Designing a nanobody against a Lysobacter cation transporter

The target is a cation transporter from Lysobacter, possibly a single domain of it: MQRYLVTVQRTGHGLATIPIGELATAAISEIPGVRDIRIVRHSPSEAEVSFLVAADRLASVVEDRLSHFGLTWVSLQLIEVSEPPDPDVASGR

The starting nanobody, numbered sequentially rather than by an antibody scheme: QLQLVESGGGLVQAGGSMRLSCAASRNIRYFEMGWHRQAPGKQRELVAKILLSYKEYADSVKGRFTISRDNTKNTVYLQMNSLKVEDTAVYYCAAYEPTSEDVYWGQGTQVTVSS

Predicted complex (target, then binder):
């Protein structure tokens, strides 16, 4: 699993009353296999959200989920790599 | 176009409970759904809103009202418990579509709380 940091902005001038960070969290939670979503920073114009995932083609998947809510990402960064335990010593999962 | 039809309003004693329903004419998964109310002589105010797992309530109803939805029925609910005379109002269902920025309103349902 890898930890990413996404910076999210609104795509329009909308009447969106839900804070960007909460809306982005809800959108990202729909990505299969996402864990541990955290709002790192929040302002009226953008939010930074971190999350754990192992998905391929993450940039397009994140953009797709965000677009349903009038959001887009402007930055998506890998900030931490968690290697799965070695299968010879892992408890299994 | 999205059509919203409220139901469940009526007369209730203070301390009682009531559930409002808002049926939508199509899928509401990606809509910000909400309940607003307007008492006589007052401005319309937000009561509760829901989008996916996110919920928000007016301070005056926290702990007493619960918003929920059933996407298989395209329906949003407002469970109102511990009703007070101050909750008397016309309750309106609203829907906001983030991609189009369109706003839709229902016709309203009267809730009257008697002491």
């Amino acid at each position: 699993m890898q930890r990413y940091l996404v910076t999210v902005q609104r795509t329009g001038h909308g009447l969106a009353t839900i804070p960007i960070g909460e809306l982005a969290t809800a959108a990202i939670s729909e990505i299969p296999g996402v864990r541990d979503i955290r709002i790192v920073r929040h302002s009226p114009s953008e939010a930074e959200v971190s999350f754990l995932v192992a998905a391929d083609r993450l940039a397009s998947v994140v953009e797709d989920r965000l677009s349903h809510f009038g959001l887009t990402w402007v930055s998506l960064q890998l900030i931490e790599v968690s290697e799965p335990p070695d299968p010879d010593v892992a408890s299994g999962r | 176009q999205l059509q919203l039809v409220e139901s469940g309003g009526g007369l209730v004693q203070a301390g009682g409970s009531m559930r409002l329903s808002c049926a939508a004419s199509r899928n509401i998964r990606y809509f910000e759904m909400g309940w607003h109310r307007q008492a006589p002589g007052k401005q319309r105010e937000l009561v509760a809103k829901i989008l996916l797992s996110y919920k928000e309530y007016a301070d005056s109803v926290k702990g007493r009202f619960t918003i929920s939805r059933d996407n298989t029925k395209n329906t949003v609910y407002l469970q109102m418990n511990s009703l007070k005379v101050e909750d008397t109002a016309v309750y309106y269902c609203a829907a906001y579509e983030p991609t189009s920025e369109d706003v839709y309103w229902g016709q309203g349902t009267q809730v009257t709380v008697s002491s």

All structures and binding outcomes here are computed predictions, not laboratory measurements.

What does K49H/P98F/E101Q do to the starting design, whose Lys49 hydrogen-bonds to the backbone of target Thr17, Pro98 touches target Phe69, and Glu101 hydrogen-bonds to the backbone of target His13 and Gly14? Predicted binding is essentially unchanged, and the start remains the baseline. Phe98 adds contact with target His68 and Gly70, but His49 and Gln101 lose the backbone bonds, so gains and losses may cancel.

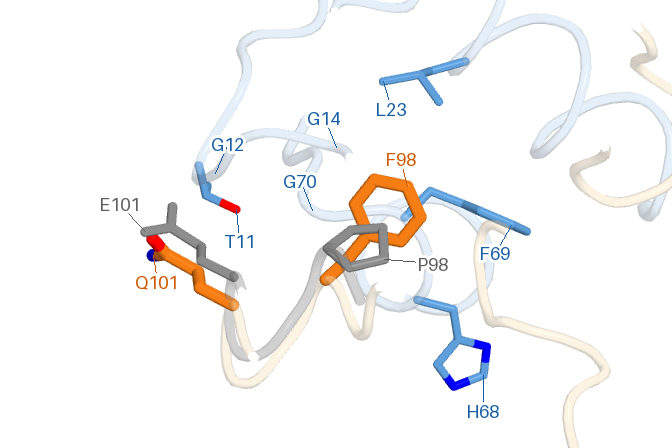
P98F/E101Q near target Thr11, Gly14, His68 and Phe69, with old side chains gray, new ones orange and target residues blue. In every panel, a dashed line is a polar contact in that particular model; the description keeps to bonds found in a majority of the models.

How does R29A/P98V fare, given that Arg29 in CDR1 forms a salt bridge with target Glu30 and Pro98 in CDR3 rests against target Phe69? The mutant ranks lower than the baseline. It has no reliably modelled position on the target. Alanine cannot form the salt bridge, a plausible cost, though the valine may also contribute.

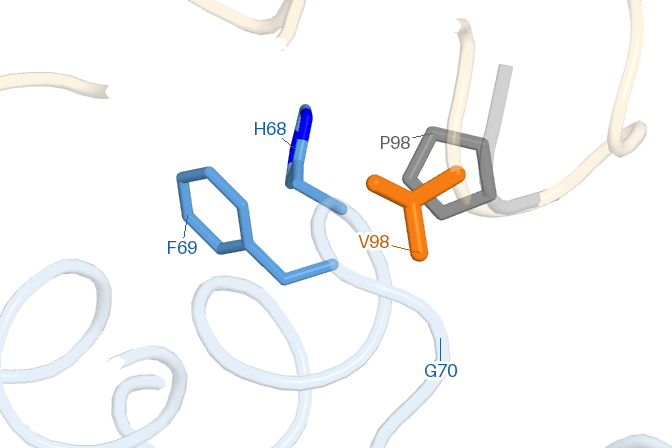
P98V beside target His68, Phe69 and Gly70.

Binder Tyr30 hydrogen-bonds to target Arg65 and lies against His68 and Phe69, while binder Tyr96 touches target Leu15 and bonds to its backbone. What follows from Y30R/Y96D? Computed binding goes down, and the complex is too uncertain to read. Both swaps put a charge where an aromatic ring meets largely nonpolar surface, which probably suits it poorly.

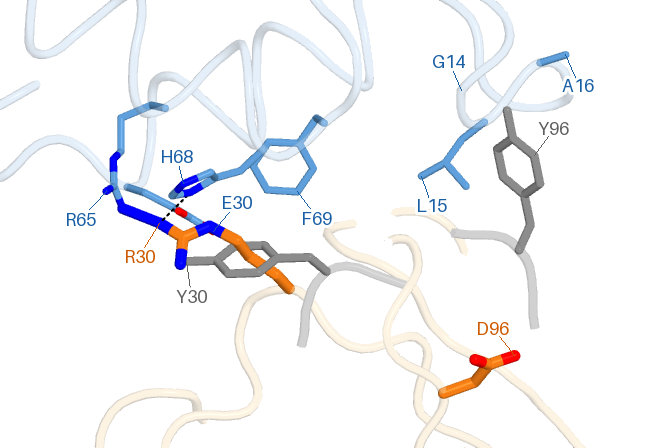
Y30R/Y96D with target Leu15, Arg65, His68 and Phe69.

What about Y30H/E32D/Y96F, which changes the same tyrosines along with Glu32, a hydrogen-bond partner of target Thr17 that also touches Ile18? This is a predicted loss, with no dependable structure. The shorter aspartate may fall short of Thr17, and phenylalanine has no hydroxyl to offer the Leu15 backbone, but the swaps cannot be judged separately.

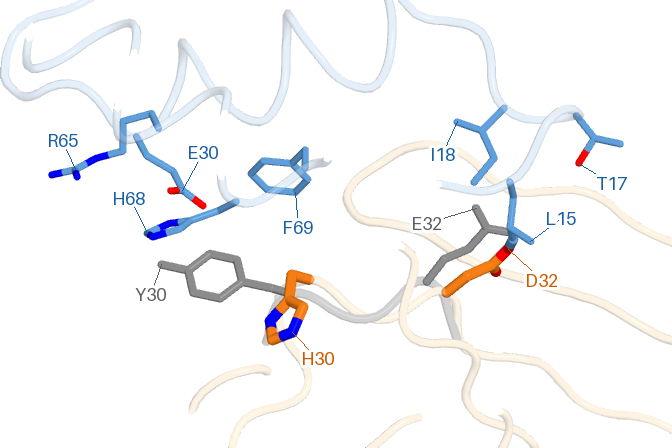
Y30H/E32D with target Thr17, Ile18, Arg65 and Phe69.

How does R29N/E32H/P98D compare, replacing the residues that meet target Glu30, Thr17 and Phe69, respectively? Predicted binding is weaker. The new contacts are uncertain, but asparagine cannot keep a salt bridge, and an aspartate beside the ring of Phe69 would likely be costly to bury.

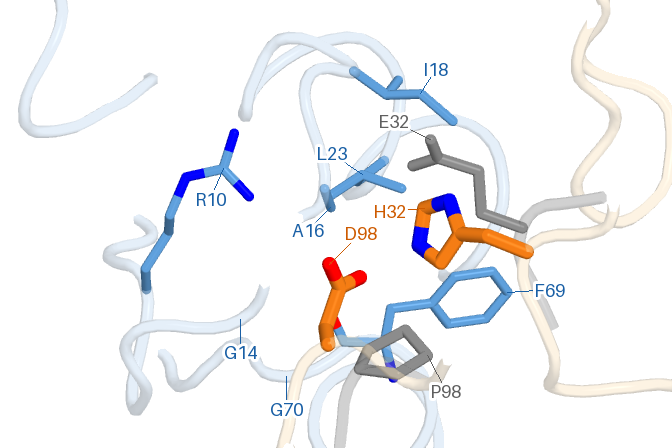
E32H/P98D near target Ile18, Leu23 and Phe69.

In CDR3, Pro98 touches target Phe69 and Thr99 touches target His68. What is the effect of P98H/T99A? Predicted binding is greatly improved, and this mutant becomes the baseline. His98 keeps Phe69 and also reaches target Leu23, while Ala99 still meets His68. The histidine ring may fill this hydrophobic patch better than proline, and removing proline may let the loop adjust, though neither swap is tested alone.

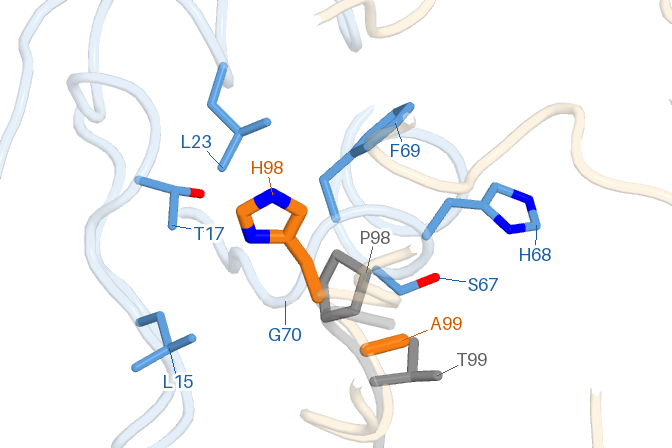
P98H/T99A with target Leu23, His68 and Phe69.

What happens with L52P/E56Y/A99V, when Leu52 in CDR2 lies against target Ala26, Glu30 and Phe69, Glu56 grazes target Thr17, and Ala99 meets target His68? The mutant ranks far lower and cannot be placed with confidence. Proline restricts the backbone and could distort CDR2, although either of the other swaps could share the blame.

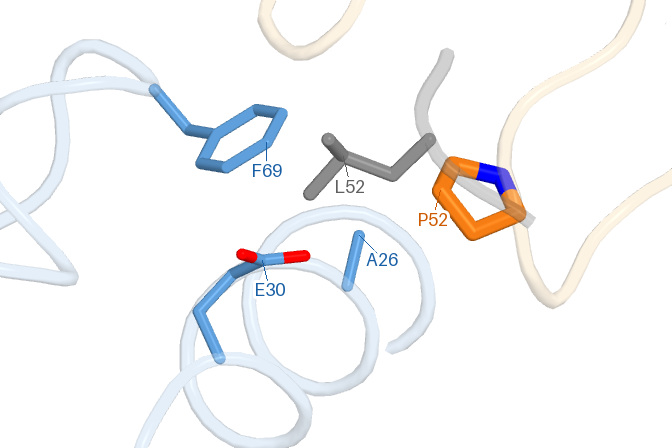
L52P beside target Ala26, Glu30 and Phe69.

Binder Phe31 has no consistent target contact, and binder Tyr54 rests on target Ile18 and Glu22. What does F31I/Y54F do? Computed binding drops sharply. The nanobody shifts: Phe54 also reaches target Leu23 and Ala26, but binder Glu32 loses target Thr17 and Ile18, and binder Tyr30 loses target Phe69. Phe31 may support CDR1 from within, or the ring at 54, without its hydroxyl, may slide toward more hydrophobic surface.

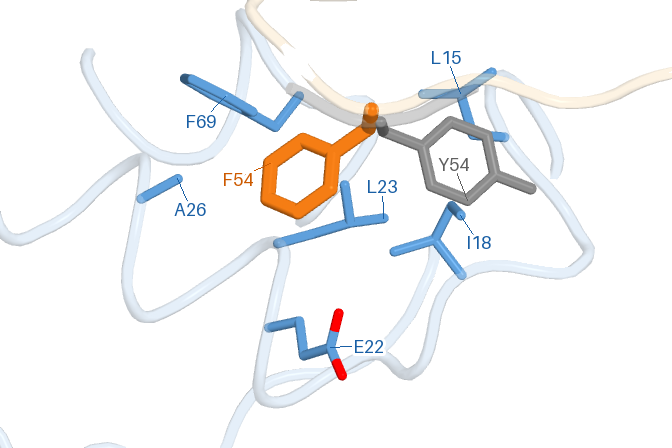
Y54F with target Ile18, Glu22, Leu23 and Ala26, the old binder laid onto the new pose.

Leu51 sits against target Ile18 and Phe69, and the binder's Glu101 bonds to the backbone of target His13 and Gly14. How does L51Y/E101L rank? It falls far below the baseline, with no trustworthy arrangement of the two chains. Tyrosine may be too bulky at 51, and a leucine side chain at 101 cannot accept hydrogen bonds.

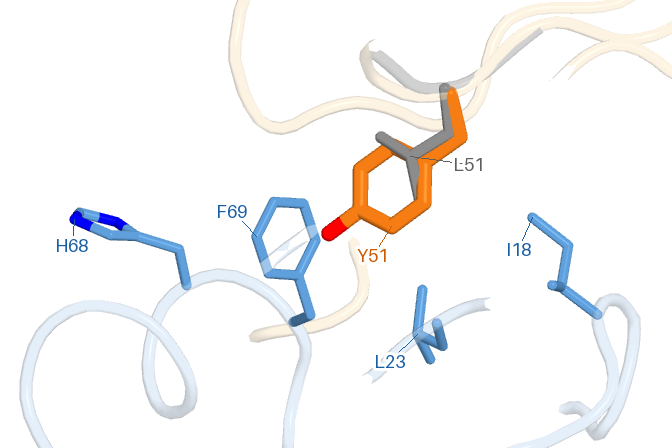
L51Y with target Ile18, Leu23 and Phe69, the mutant laid onto the earlier design's pose.

What comes of Y30H/L52S/Y96N, where Tyr30 touches target His68 and Phe69, Leu52 touches target Ala26, Glu30 and Phe69, and Tyr96 bonds to the backbone of target Leu15? It is a predicted gain, and these swaps join P98H/T99A in the baseline. His30 keeps both ring contacts and adds a hydrogen bond to target Glu30, while Ser52 retains only Ala26. Asn96 still touches Leu15 but bonds to target Thr17 instead. Binder His98 gains target Leu15 and Ile18, and binder Leu51 gains target Ala26, suggesting that smaller neighbors let them settle closer. Y30H also appears in an earlier, lower-ranking mutant, so the accompanying swaps matter.

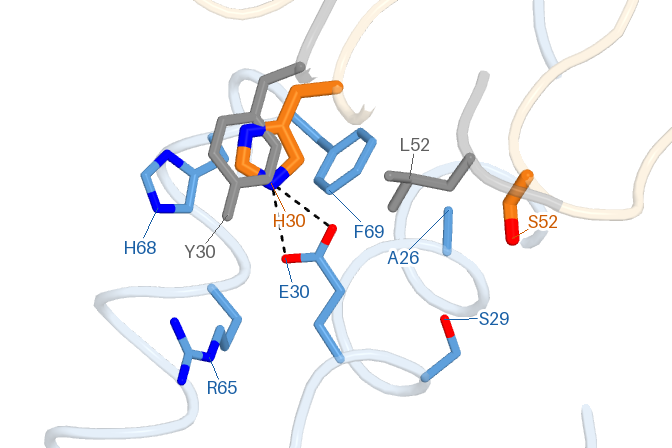
Y30H/L52S with target Ala26, Glu30, His68 and Phe69.

Binder Leu51 and His98 now both touch target Ile18, Leu23 and Phe69, with Leu51 also reaching Ala26 and His98 reaching Leu15. What does L51V/H98G do? Predicted binding is much reduced. Val51 loses Ala26, Gly98 only skims the surface, and binder Asn96 loses its bond to target Thr17. Shrinking both side chains probably leaves the center of the interface underfilled.

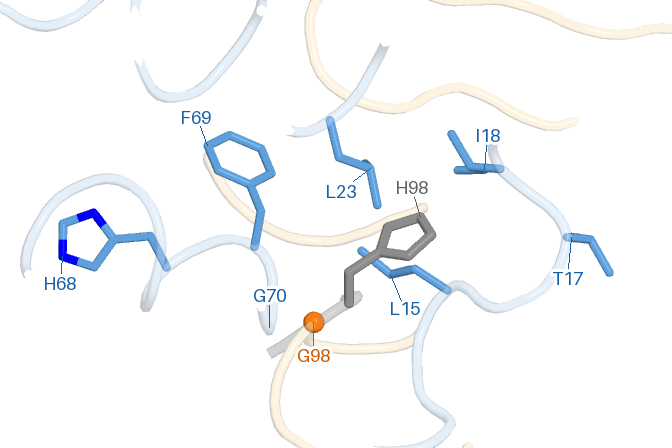
H98G with target Leu15, Ile18, Leu23 and Phe69.

How does N96R/E97I fare, given that Asn96 engages target Leu15 and Thr17 while the binder's Glu97 only brushes Leu15? The result is a large predicted loss, and the contacts cannot be read reliably. A long, charged arginine may not fit where asparagine makes its short hydrogen bond, and isoleucine could alter the shape of CDR3.

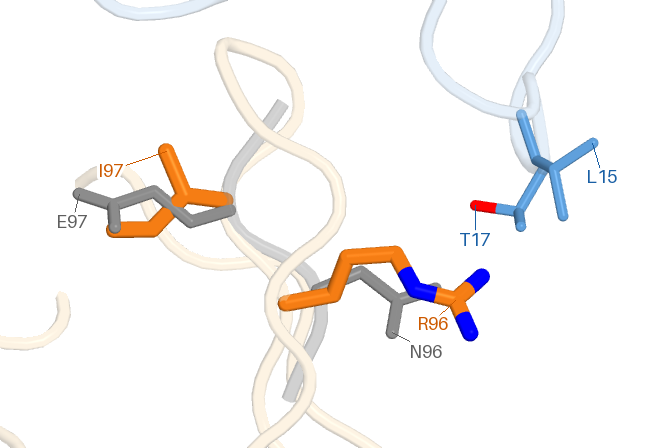
N96R/E97I beside target Leu15 and Thr17.

On the binder, Arg29 pairs with target Glu30, Glu56 has no lasting contact, and Val103 touches target Leu15. Where does R29H/E56V/V103W land? It ranks much lower, without a settled binding position. Histidine is mostly uncharged and would replace the salt bridge poorly, and tryptophan may crowd Leu15.

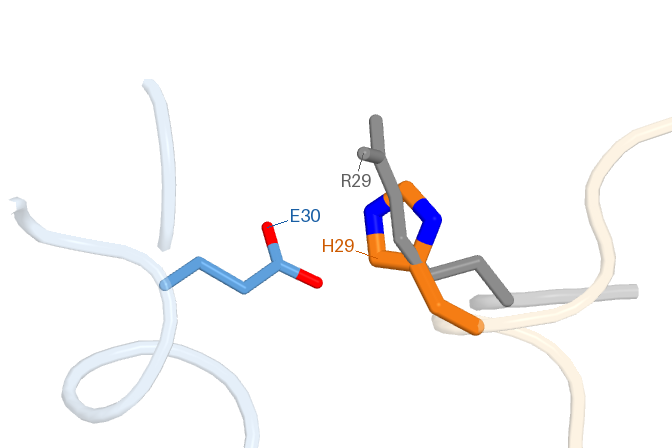
R29H beside target Glu30.

What about L51F/A99S/E101H, which changes the leucine amid target Ile18, Leu23, Ala26 and Phe69, the alanine on target His68, and the glutamate bonded to target His13 and Gly14? Predicted binding is far weaker, and no credible complex emerges. As with tyrosine earlier, a ring at 51 may be too large. Both of those mutants also remove Glu101, however, so lost backbone bonds could equally explain them.

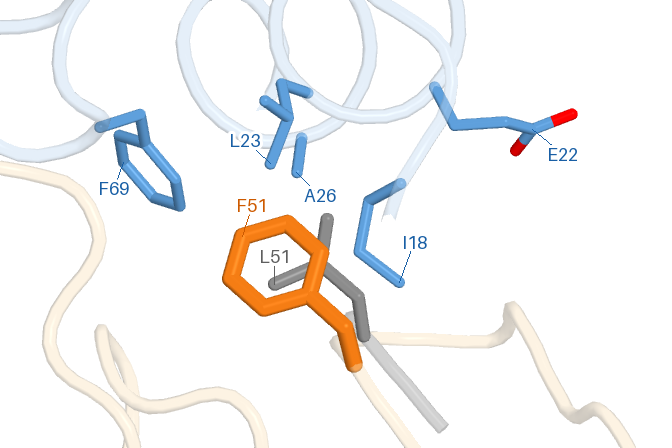
L51F among target Ile18, Leu23, Ala26 and Phe69.

Tyr54 lies along target Ile18, Pro19 and Glu22, and binder His98 covers target Leu15, Ile18, Leu23 and Phe69. What results from Y54E/H98A? Computed binding goes down steeply, leaving the placement uncertain. Glutamate at 54 could be repelled by Glu22, and alanine is probably too small to cover what histidine does.

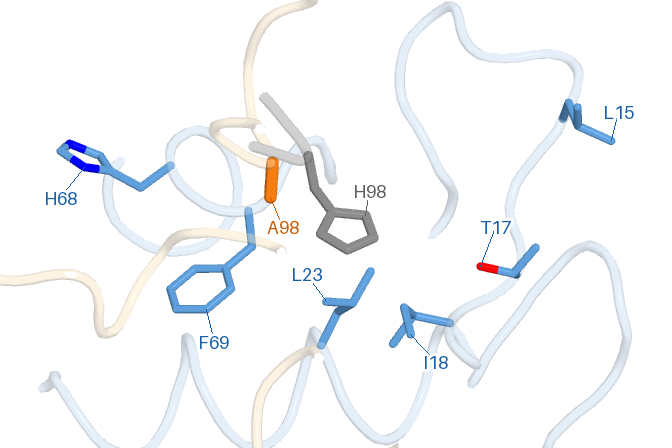
H98A with target Leu15, Ile18, Leu23 and Phe69.

What if N96Y/H98Y replaces the asparagine bonded to target Thr17 and that same central histidine? The mutant ranks far lower. Tyr98 keeps target Leu23 and Phe69 and bonds to the backbone of Ile18, but Tyr96 hardly reaches target Gly14 and Leu15, and binder Glu101 and Val103 both lose Leu15. Since Tyr96 engages Leu15 in earlier baselines, the trouble may be crowding between two large rings.

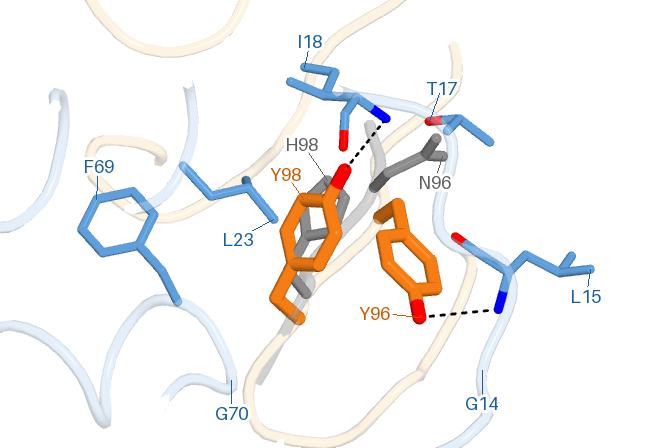
N96Y/H98Y with target Leu15, Thr17, Ile18 and Phe69.

How does Y54F/E97N/H98Y compare, changing the tyrosine on target Ile18, Pro19 and Glu22, the glutamate near target Leu15, and the histidine on the hydrophobic patch? Predicted binding is greatly reduced. The nanobody docks differently, with Tyr98 at target His13 and Gly14, Asn97 just reaching target His68, and Phe54 spreading onto target Leu15, Leu23 and Ala26. Both mutants containing Y54F move, hinting that the hydroxyl helps set the orientation, though other swaps accompany it each time.

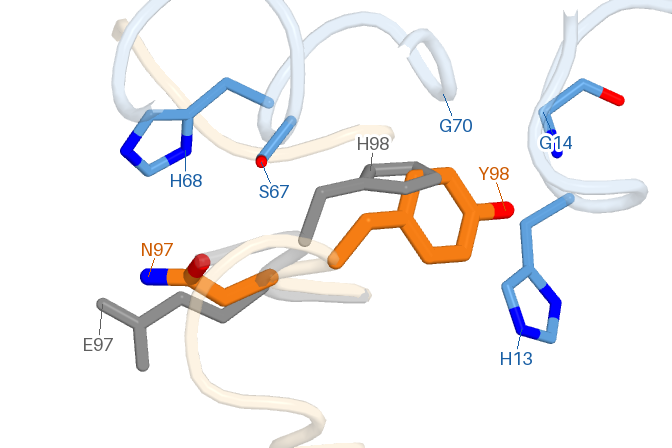
E97N/H98Y near target His13, Gly14 and His68, the old binder laid onto the new pose.

The best design carries Y30H/L52S/Y96N/P98H/T99A, ranks far above the start and has a confidently predicted interface: QLQLVESGGGLVQAGGSMRLSCAASRNIRHFEMGWHRQAPGKQRELVAKILSSYKEYADSVKGRFTISRDNTKNTVYLQMNSLKVEDTAVYYCAANEHASEDVYWGQGTQVTVSS

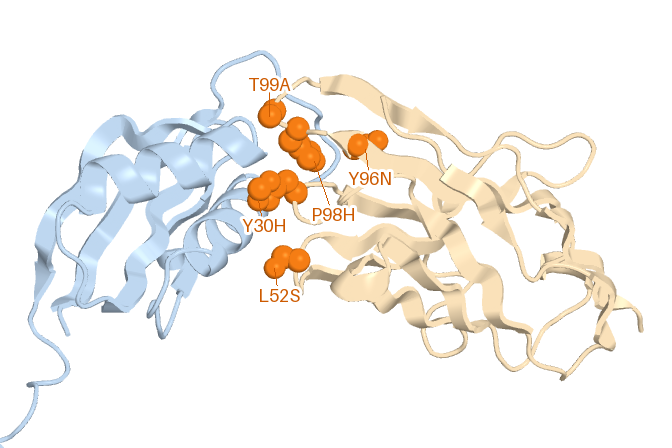
The final complex, with the target pale blue, the binder pale orange and side chains that differ from the start as orange spheres.

The predictions favor a binder that covers the target's hydrophobic patch of Leu15, Ile18, Leu23, Ala26 and Phe69 with medium-sized side chains, Leu51 and His98, flanked by Tyr54 and Val103. Compact neighbors, Ser52, Asn96 and Ala99, appear to leave room for a close fit.

Around that center, they favor well-placed polar groups: binder Arg29 and His30 toward target Glu30, binder Glu32, Lys49 and Asn96 toward target Thr17, and binder Glu101 toward the backbone of target His13 and Gly14.

They disfavor mutants that remove the positive charge at 29, resize Leu51, put proline at 52 or arginine at 96, replace Tyr54, or trade His98 for glycine, alanine or tyrosine. Every mutant combines several swaps, so these preferences for single positions remain inferences.